# Variants of a minibinder against a bacterial nucleotidyltransferase substrate binding protein

The target is a bacterial nucleotidyltransferase substrate binding protein of the TIGR01987 family.

Target sequence: MENLDVRWKQRFDNFKKAFAQLDKAVLQGDFNELERQGLIKSFEYTYELAWNTMRDFLIQKWNVDLMGSKDTIRLAFNLSLIDDGEVWMEMVKSRNLTSHTYNMETASFVENDIERKYHLAFKKLIARFDSEE

Starting binder sequence: STEEWAQEIIEQLLAEAASEDAAAENRAIEEGAEEIAEAGGGSEELLNVTVALVLALERFRRAEPEGEDLDDFLDNIIFPLMEAFFDHAAKRRQ

Co-folded model of the target and the binder:
């Protein structure tokens, strides 16, 4: 039988490692086109780790059955684990838009959203999870 | 070198493509990166690292690894590629 308390904490550690590198990159700024693509991909896997951490936490804490990212984000918002549900839903859209393309206009738009909105949302979630440890 | 290591990761990830759809997607990723390089983007090392990172993310998403497999993939592939990418970008600005 799997220890659910350990599972979300292990994923949270990986989420924090991914965010630390993304945070460092956002502080640098001024990316050329190729660097922008790399930044967007690092956002995508940081996001994957983040929402799966939410899912593991909610399963452990509330004994719920969650299917995907949208259901997870909705429940997290309803339970006040996050207060910025619309930003998280925008991340879902941005991840889907960027996952298979090198579209320069899309990349520039998504980079702006990473810097303006998504970086802060990750930081807030980390602070919230740190309070649960 | 970082370039050689990134190229080895690319070759490993391309060899692991399990379907024609996955192989076609990986080819489109490589072609897109080559177009950016031809337009005068970053260095060849950064291009290889970026391609490797994109291919690794697609494998990560498809496989949905858990437990030790997740930790190993992150520690051996994703995090080192991300570190190399951002270190290279930082050096470009100096």
């Amino acid at each position: 039988m799997e220890n659910l308390d350990v599972r979300w904490k292990q994923r949270f550690d990986n989420f924090k490692k991914a965010f630390a590198q993304l945070d460092k990159a956002v502080l640098q700024g001024d990316f050329n086109e190729l660097e922008r693509q790399g930044l967007i991909k690092s956002f995508e896997y940081t996001y994957e780790l983040a929402w799966n951490t939410m899912r593991d936490f909610l399963i452990q804490k509330w004994n719920v059955d969650l299917m995907g990212s949208k259901d997870t984000i909705r429940l997290a918002f309803n339970l006040s684990l996050i207060d910025d549900g619309e930003v998280w839903m925008e991340m879902v859209k941005s991840r889907n838009l960027t996952s298979h393309t090198y579209n320069m206009e899309t990349a520039s738009f998504v980079e702006n959203d990473i810097e303006r909105k998504y970086h802060l949302a990750f930081k807030k979630l980390i602070a919230r999870f740190d309070s649960e440890e | 070198s970082t370039e050689e290591w990134a190229q080895e990761i690319i070759e490993q990830l391309l060899a692991e493509a399990a379907s024609e759809d996955a192989a076609a997607e990986n080819r489109a990723i490589e072609e897109g990166a080559e177009e950016i390089a031809e337009a005068g983007g970053g260095s060849e090392e950064l291009l290889n690292v970026t391609v490797a990172l994109v291919l690794a993310l697609e494998r990560f998403r498809r496989a949905e690894p858990e437990g030790e497999d997740l930790d190993d993939f992150l520690d051996n592939i994703i995090f080192p590629l991300m570190e190399a990418f951002f270190d290279h970008a930082a050096k470009r600005r100096q």

All structures and binding changes described here are computational predictions, not experimental observations.

## 1. L53E+L57R+F85K

In the starting binder, L53 rests on target K41, L57 on target K41, E44 and Y45, and F85 on target E35 and G38. The prediction is that L53E+L57R+F85K may render the binder far less potent, so the starting design remains the incumbent.

No reliable pose emerges. Placing charges at three hydrophobic contact positions probably disrupts packing, although the changes cannot be judged separately.

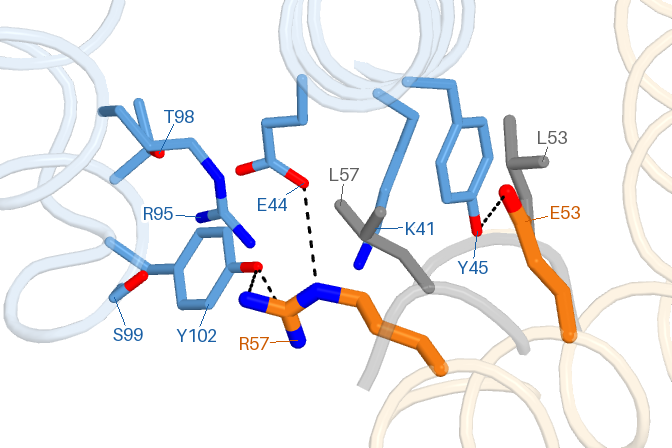
L57R and L53E, with old side chains in gray, new ones in orange, and target residues including K41, E44 and Y45 in blue. Throughout, dashed lines are the polar contacts of just the one model drawn; the text counts only contacts that most of the models share.

## 2. E83G

Binder E83, in helix 4, only grazes target Q21. The predicted effect of E83G on binding is negative, and the change is dropped.

Glycine grazes Q21 too. Elsewhere, binder I29 loses target Y102, and binder R61 approaches the like charge of target K41. Since the local contact hardly changes, glycine's tendency to destabilize helices is a plausible cause.

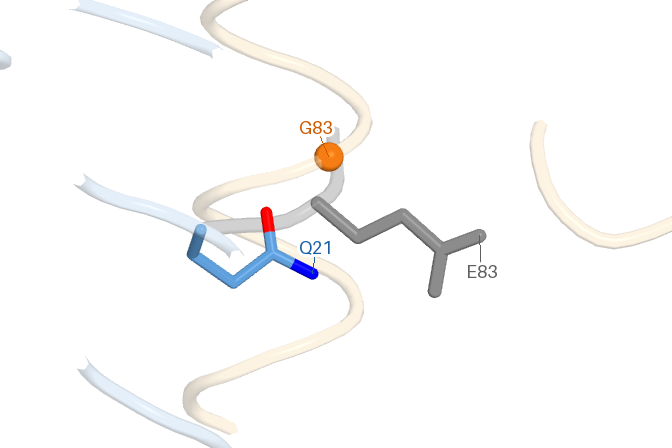
E83G beside target Q21.

## 3. T50I+R61F+A90G

Binder T50 contacts target L34 and Q37, R61 lies near the positively charged target R95, and A90 brushes target Q28. In silico, the T50I+R61F+A90G variant's affinity is on par with that of the incumbent, which stays.

I50 keeps only target L34, F61 meets target Y45, and G90 remains peripheral. Relief of charge repulsion may be offset by the other changes, or each may matter little.

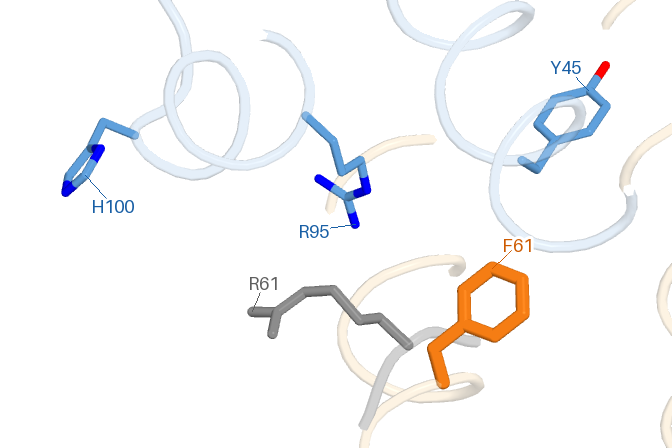
R61F with target Y45, R95 and H100.

## 4. L53Q+R93E

Binder L53 touches target K41. Binder R93 lies against target Q28 and F31, hydrogen-bonds to the backbone of G29 and D30, and forms a salt bridge with E35. As modelled, L53Q+R93E may make the binder less potent than the incumbent, and neither change is kept.

The pose is too uncertain to assign contacts. Reversing the charge beside target E35 is a likely liability, though the polar side chain at 53 may contribute.

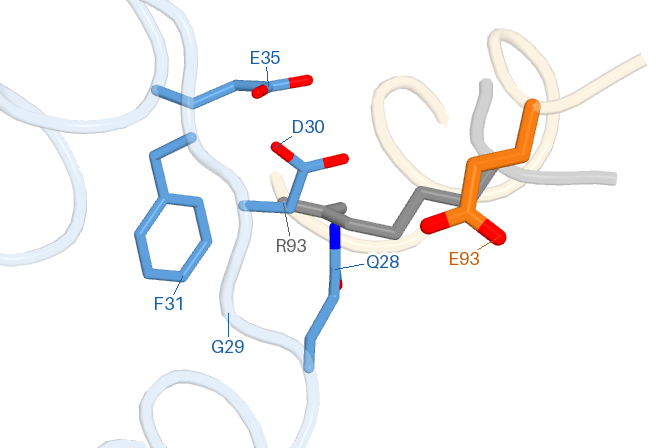
R93E with target Q28, G29, D30, F31 and E35.

## 5. G32R+R61F

Binder G32, in helix 2, scarcely reaches target Y102, while R61, in helix 3, sits near target R95. The computed effect of G32R+R61F on binding is positive, and this design becomes the incumbent.

In a shifted pose, R32 lies against target Y102, and F61 contacts target E44, Y45, E48 and R95. Binder F60 and L74 also reach target L49. Exchanging repulsion for aromatic packing plausibly helps, but R61F also appears in the neutral design 3, so the gain belongs to the pair.

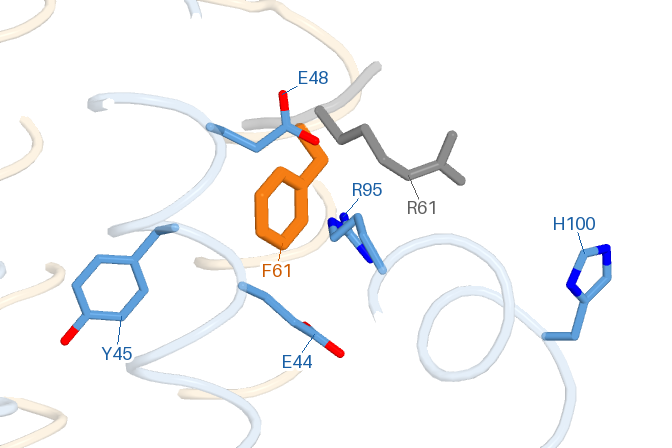
R61F with target E44, Y45, E48 and R95.

## 6. I78M

Binder I78, in helix 4, rests against target Y45. In silico, the I78M variant's affinity matches the incumbent's, and isoleucine stays.

Methionine touches the same ring, and binder F60 picks up target E48. Either hydrophobic side chain seems adequate here.

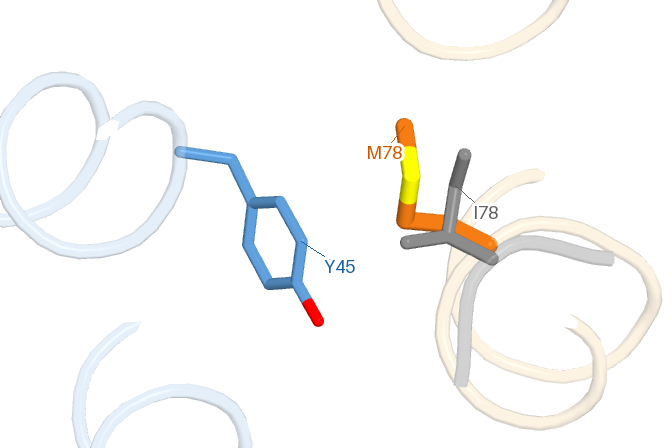
I78M beside target Y45.

## 7. G40E+L57Y

Binder G40, in helix 2, makes marginal contact with target L34, and L57 lies on target K41 and Y45. G40E+L57Y is predicted to make the binder far more potent than the incumbent, and both changes are carried forward.

The pose shifts again. E40 contacts target N32 and E33 and hydrogen-bonds to the backbone of E33 and L34. These two residues begin a target helix, where exposed amide groups suit a carboxylate, so E40 probably caps it. Y57 touches target K41, E44 and Y45, and its backbone hydrogen-bonds to Y45. This design does not separate the two contributions.

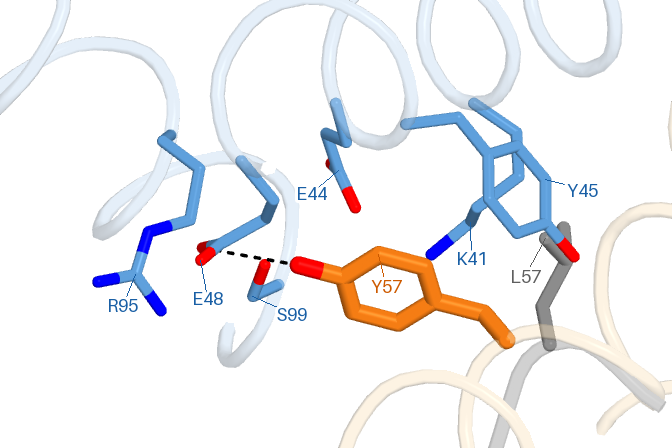
L57Y with target K41, E44, Y45 and R95.

## 8. L46M+Y57N

In helix 3, binder L46 contacts target L34 and E35, while Y57 spans target K41, E44 and Y45. The predicted effect of L46M+Y57N on binding is strongly negative, and the incumbent stands.

M46 retains only target L34. N57 keeps target K41 and Y45 and hydrogen-bonds to E44, while binder F60 loses target L49 and binder F85 loses target L39. A small polar residue probably replaces the ring's packing poorly, despite the new bond, though L46M may share the cost.

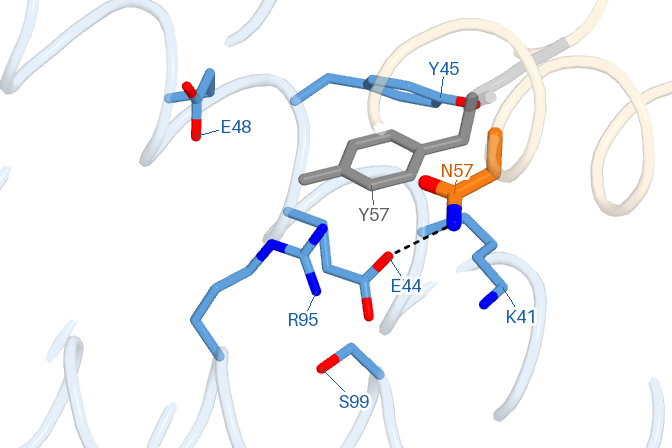
Y57N with target K41, E44, Y45 and R95.

## 9. L74E

Binder L74, in helix 4, touches target N14. In silico, the L74E variant's affinity improves over the incumbent's, and the change is adopted.

E74 hydrogen-bonds to target Y45, which gives up its bonds to the binder backbone at L53 and Y57. Binder Y57 now bonds to target S42, and binder E58 forms a salt bridge with target K41. Glutamate apparently gives the tyrosine hydroxyl a good acceptor and lets nearby polar groups find new partners.

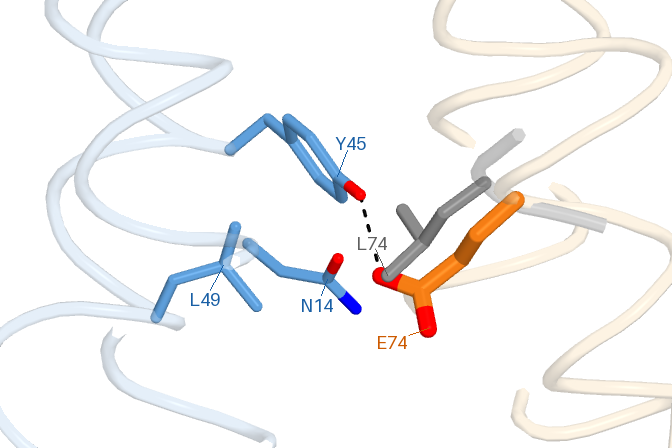
L74E with target N14, Y45 and L49.

## 10. R32M+E74H

Binder R32 now only skims target Q37 and Y102, and E74 holds its hydrogen bond to target Y45. R32M+E74H may, by prediction, leave the binder far less potent than the incumbent, and both changes are discarded.

M32 settles against target Q37 and Y102. H74 touches target N14 and Y45 without the hydrogen bond. The bonds from binder E40 to target L34 and from binder Y57 to target S42 also disappear. The added packing seems not to repay these polar losses, but neither change is isolated.

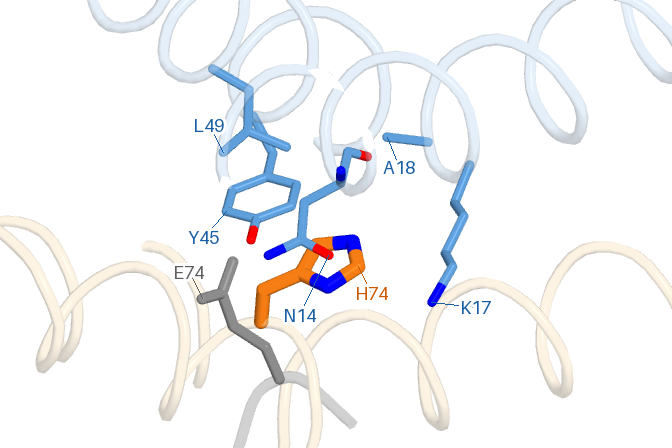
E74H with target N14, K17 and Y45.

## 11. E83N+F85H

In helix 4, binder E83 lightly touches target Q21, and F85 covers target E35 and G38. The modelled effect of E83N+F85H on binding is strongly negative, so the incumbent is retained.

N83 hydrogen-bonds to target K24. H85 keeps the old ring's partners and bonds to the backbone of target L34, while binder E40 loses its bond to L34 and binder L47 loses contact with it. Histidine may be too polar for the surface over G38 and may disturb the helix cap, although N83 could also contribute.

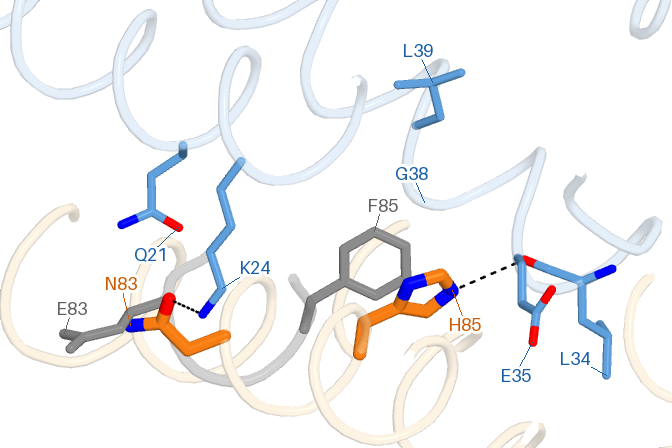
F85H and E83N with target Q21, K24, L34, E35 and G38.

## 12. A33L+L46G+Y57L

Binder A33 hardly reaches target L34, L46 contacts target L34 and E35, and Y57 touches target K41, S42 and Y45, with a hydrogen bond to S42. In silico, the A33L+L46G+Y57L variant's affinity exceeds the incumbent's, and all three changes are carried forward.

L33 fits against target L34 and Q37, G46 has little contact, and the restored L57 holds target K41 and Y45. Binder I29, V54 and E58 all gain contact with target Y102. Hydrophobic cover of L34 seems to pass from helix 3 to helix 2, perhaps letting the binder sit closer to Y102. Tyrosine at 57 is evidently dispensable in this setting.

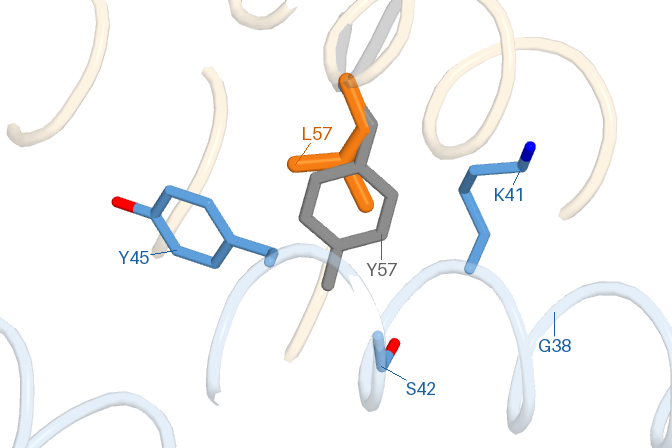
Y57L with target G38, K41, S42 and Y45.

## 13. D75S

Binder D75, in helix 4, forms a salt bridge with target K17. D75S is expected to leave the binder about as potent as the incumbent, and it is not adopted.

Serine makes no lasting contact with the target. The bridge seems to contribute little, as is common for ion pairs exposed to water.

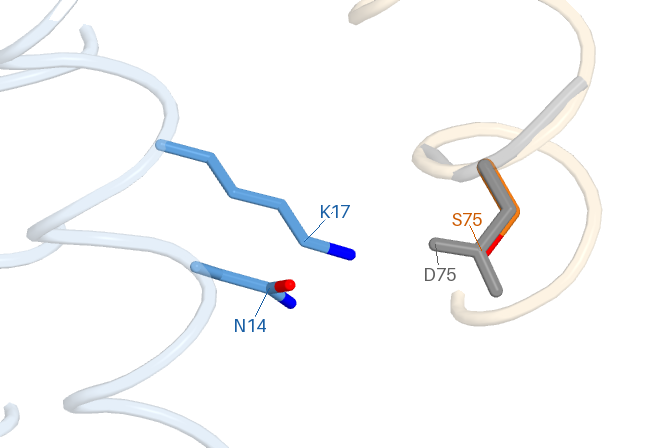
D75S with target N14 and K17.

## 14. E40V+T50I+L57Q

Binder E40 bonds to the backbone of target E33 and L34, T50 touches target L34, and L57 rests on target K41 and Y45. The computed effect of E40V+T50I+L57Q on binding is strongly negative, and the incumbent remains.

V40 touches target E33 and L34, but its side chain cannot hydrogen-bond. I50 adds target Q37, and Q57 bonds to the backbone of target K41 while losing Y45. Binder L33 also parts from target L34 and Q37. The lost cap and the polar residue at 57 are the likelier causes, since T50I also appears in the neutral design 3.

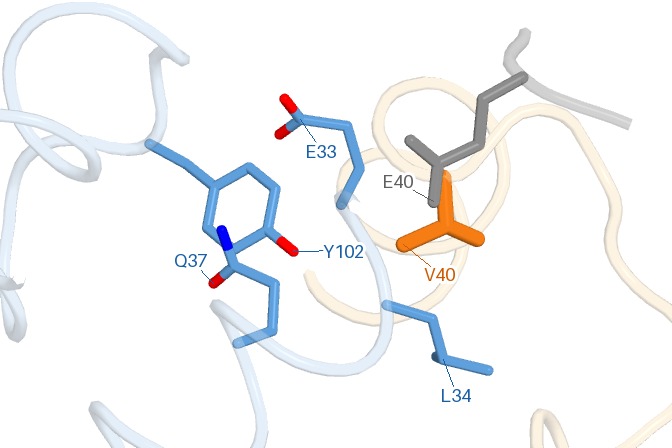
E40V with target E33, L34, Q37 and Y102, with the old binder overlaid on the new pose.

## 15. L53N+E74V

Binder L53 sits at the edge of contact with target G38 and S42, and E74 hydrogen-bonds to target N14 and Y45. In silico, the L53N+E74V variant's affinity declines relative to the incumbent's, and the design is set aside.

N53 stays marginal, V74 only brushes target N14 and Y45, and binder D75 loses its bridge to target K17. The missing hydrogen bonds at 74 probably matter, in keeping with design 9, though a cost from L53N cannot be excluded.

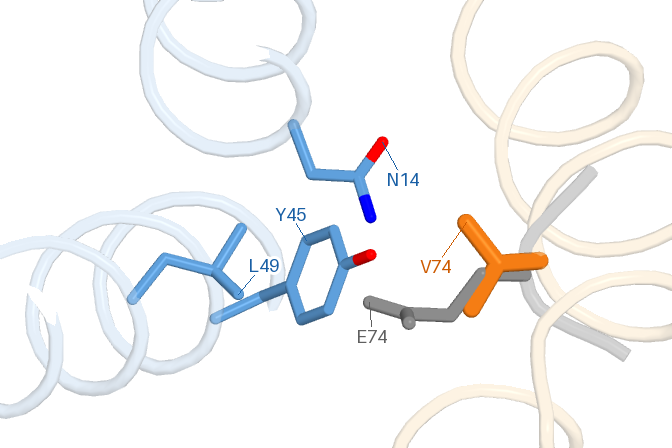
E74V with target N14, Y45 and L49.

## 16. F60Y

Binder F60, in helix 3, lies against target Y45. As modelled, F60Y may leave the binder as potent as the incumbent, so phenylalanine is kept.

Tyrosine makes the same contact. Its hydroxyl finds no bonding partner on the target, which suggests that the ring does the work.

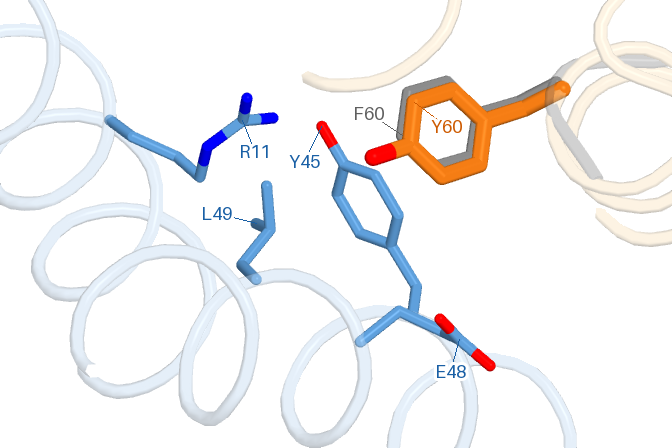
F60Y with target R11, Y45, E48 and L49.

## 17. E40T+I78M

Binder E40 contacts target N32 and E33 and bonds to the backbone of E33 and L34, while I78 touches target Y45. The predicted effect of E40T+I78M on binding is negative, and neither change is retained.

T40 touches only target N32 and makes neither backbone bond, whereas M78 keeps target Y45. Because I78M alone is neutral in design 6, the likely cause is that threonine is too short to cap the target helix from this position.

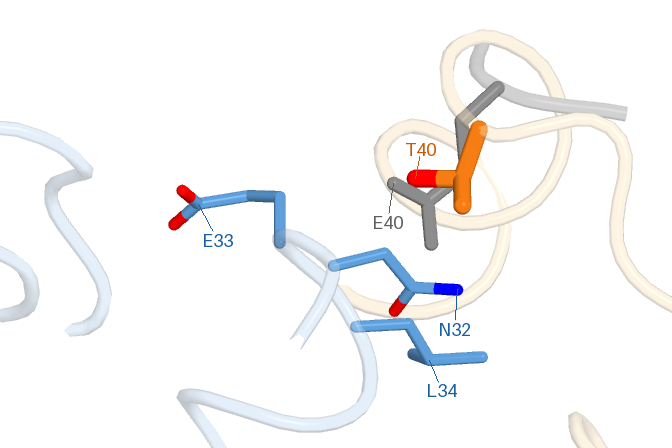
E40T with target N32, E33 and L34.

## 18. Q12E

Binder Q12, in helix 1, has no persistent contact with the target. In silico, the Q12E variant's affinity is level with the incumbent's, and glutamine stays.

E12 is likewise away from the interface, which probably explains the result. Binder R93 loses its packing against target G29 without evident cost.

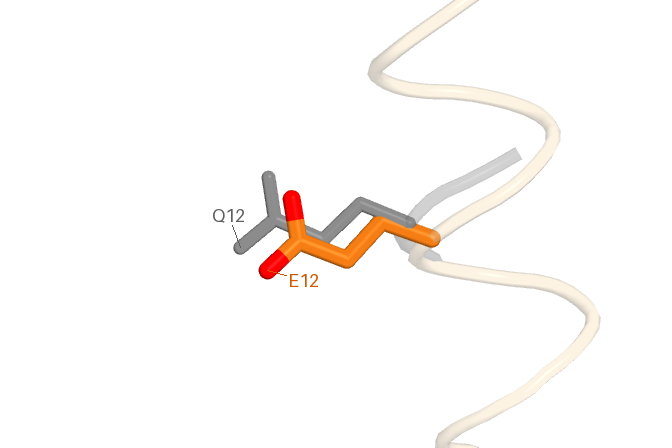
Q12E, with no target residue near enough to be drawn.

## The best design and what the target favors

Design 12 is the best overall. It differs from the start by G32R+A33L+G40E+L46G+R61F+L74E and is predicted to bind far better, with a confidently modelled interface.

Final binder sequence: STEEWAQEIIEQLLAEAASEDAAAENRAIEERLEEIAEAEGGSEEGLNVTVALVLALERFFRAEPEGEDLDDFEDNIIFPLMEAFFDHAAKRRQ

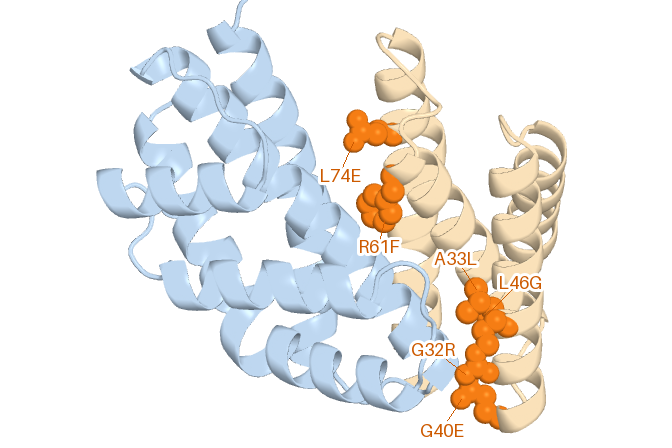
The whole final complex, with the target in pale blue, the binder in pale orange, and side chains that differ from the start as orange spheres.

The predictions favor a hydrophobic center around target Y45 and K41, built from binder L57, F60, F61, I78, F79 and M82. Position 57 accepts leucine or tyrosine, 60 accepts phenylalanine or tyrosine, and 78 accepts isoleucine or methionine. Binder L33, I36, L47 and T50 cover target L34, while binder F85 lies over target G38 and binder F86 meets target L22, A25 and L39. Binder I29, R32, V54 and E58 surround target Y102.

Around this packing, the predictions favor precisely placed polar groups. Glutamate at binder 74 bonds to target N14 and Y45 and is the only gain traced to a single change. Glutamate at binder 40 caps the target helix at E33 and L34, and arginines at binder 92 and 93 hold the target loop backbone at G29 and D30.

The predictions disfavor glycine at binder 83. Designs also fare worse when they replace E40 or E74, reverse the charge at 93, put arginine, asparagine or glutamine at 57, or place polar or charged residues at 53 or 85, although that evidence comes from combined changes. On this target, the predictions favor keeping hydrophobic packing over trading it for an extra hydrogen bond at 57 or 85.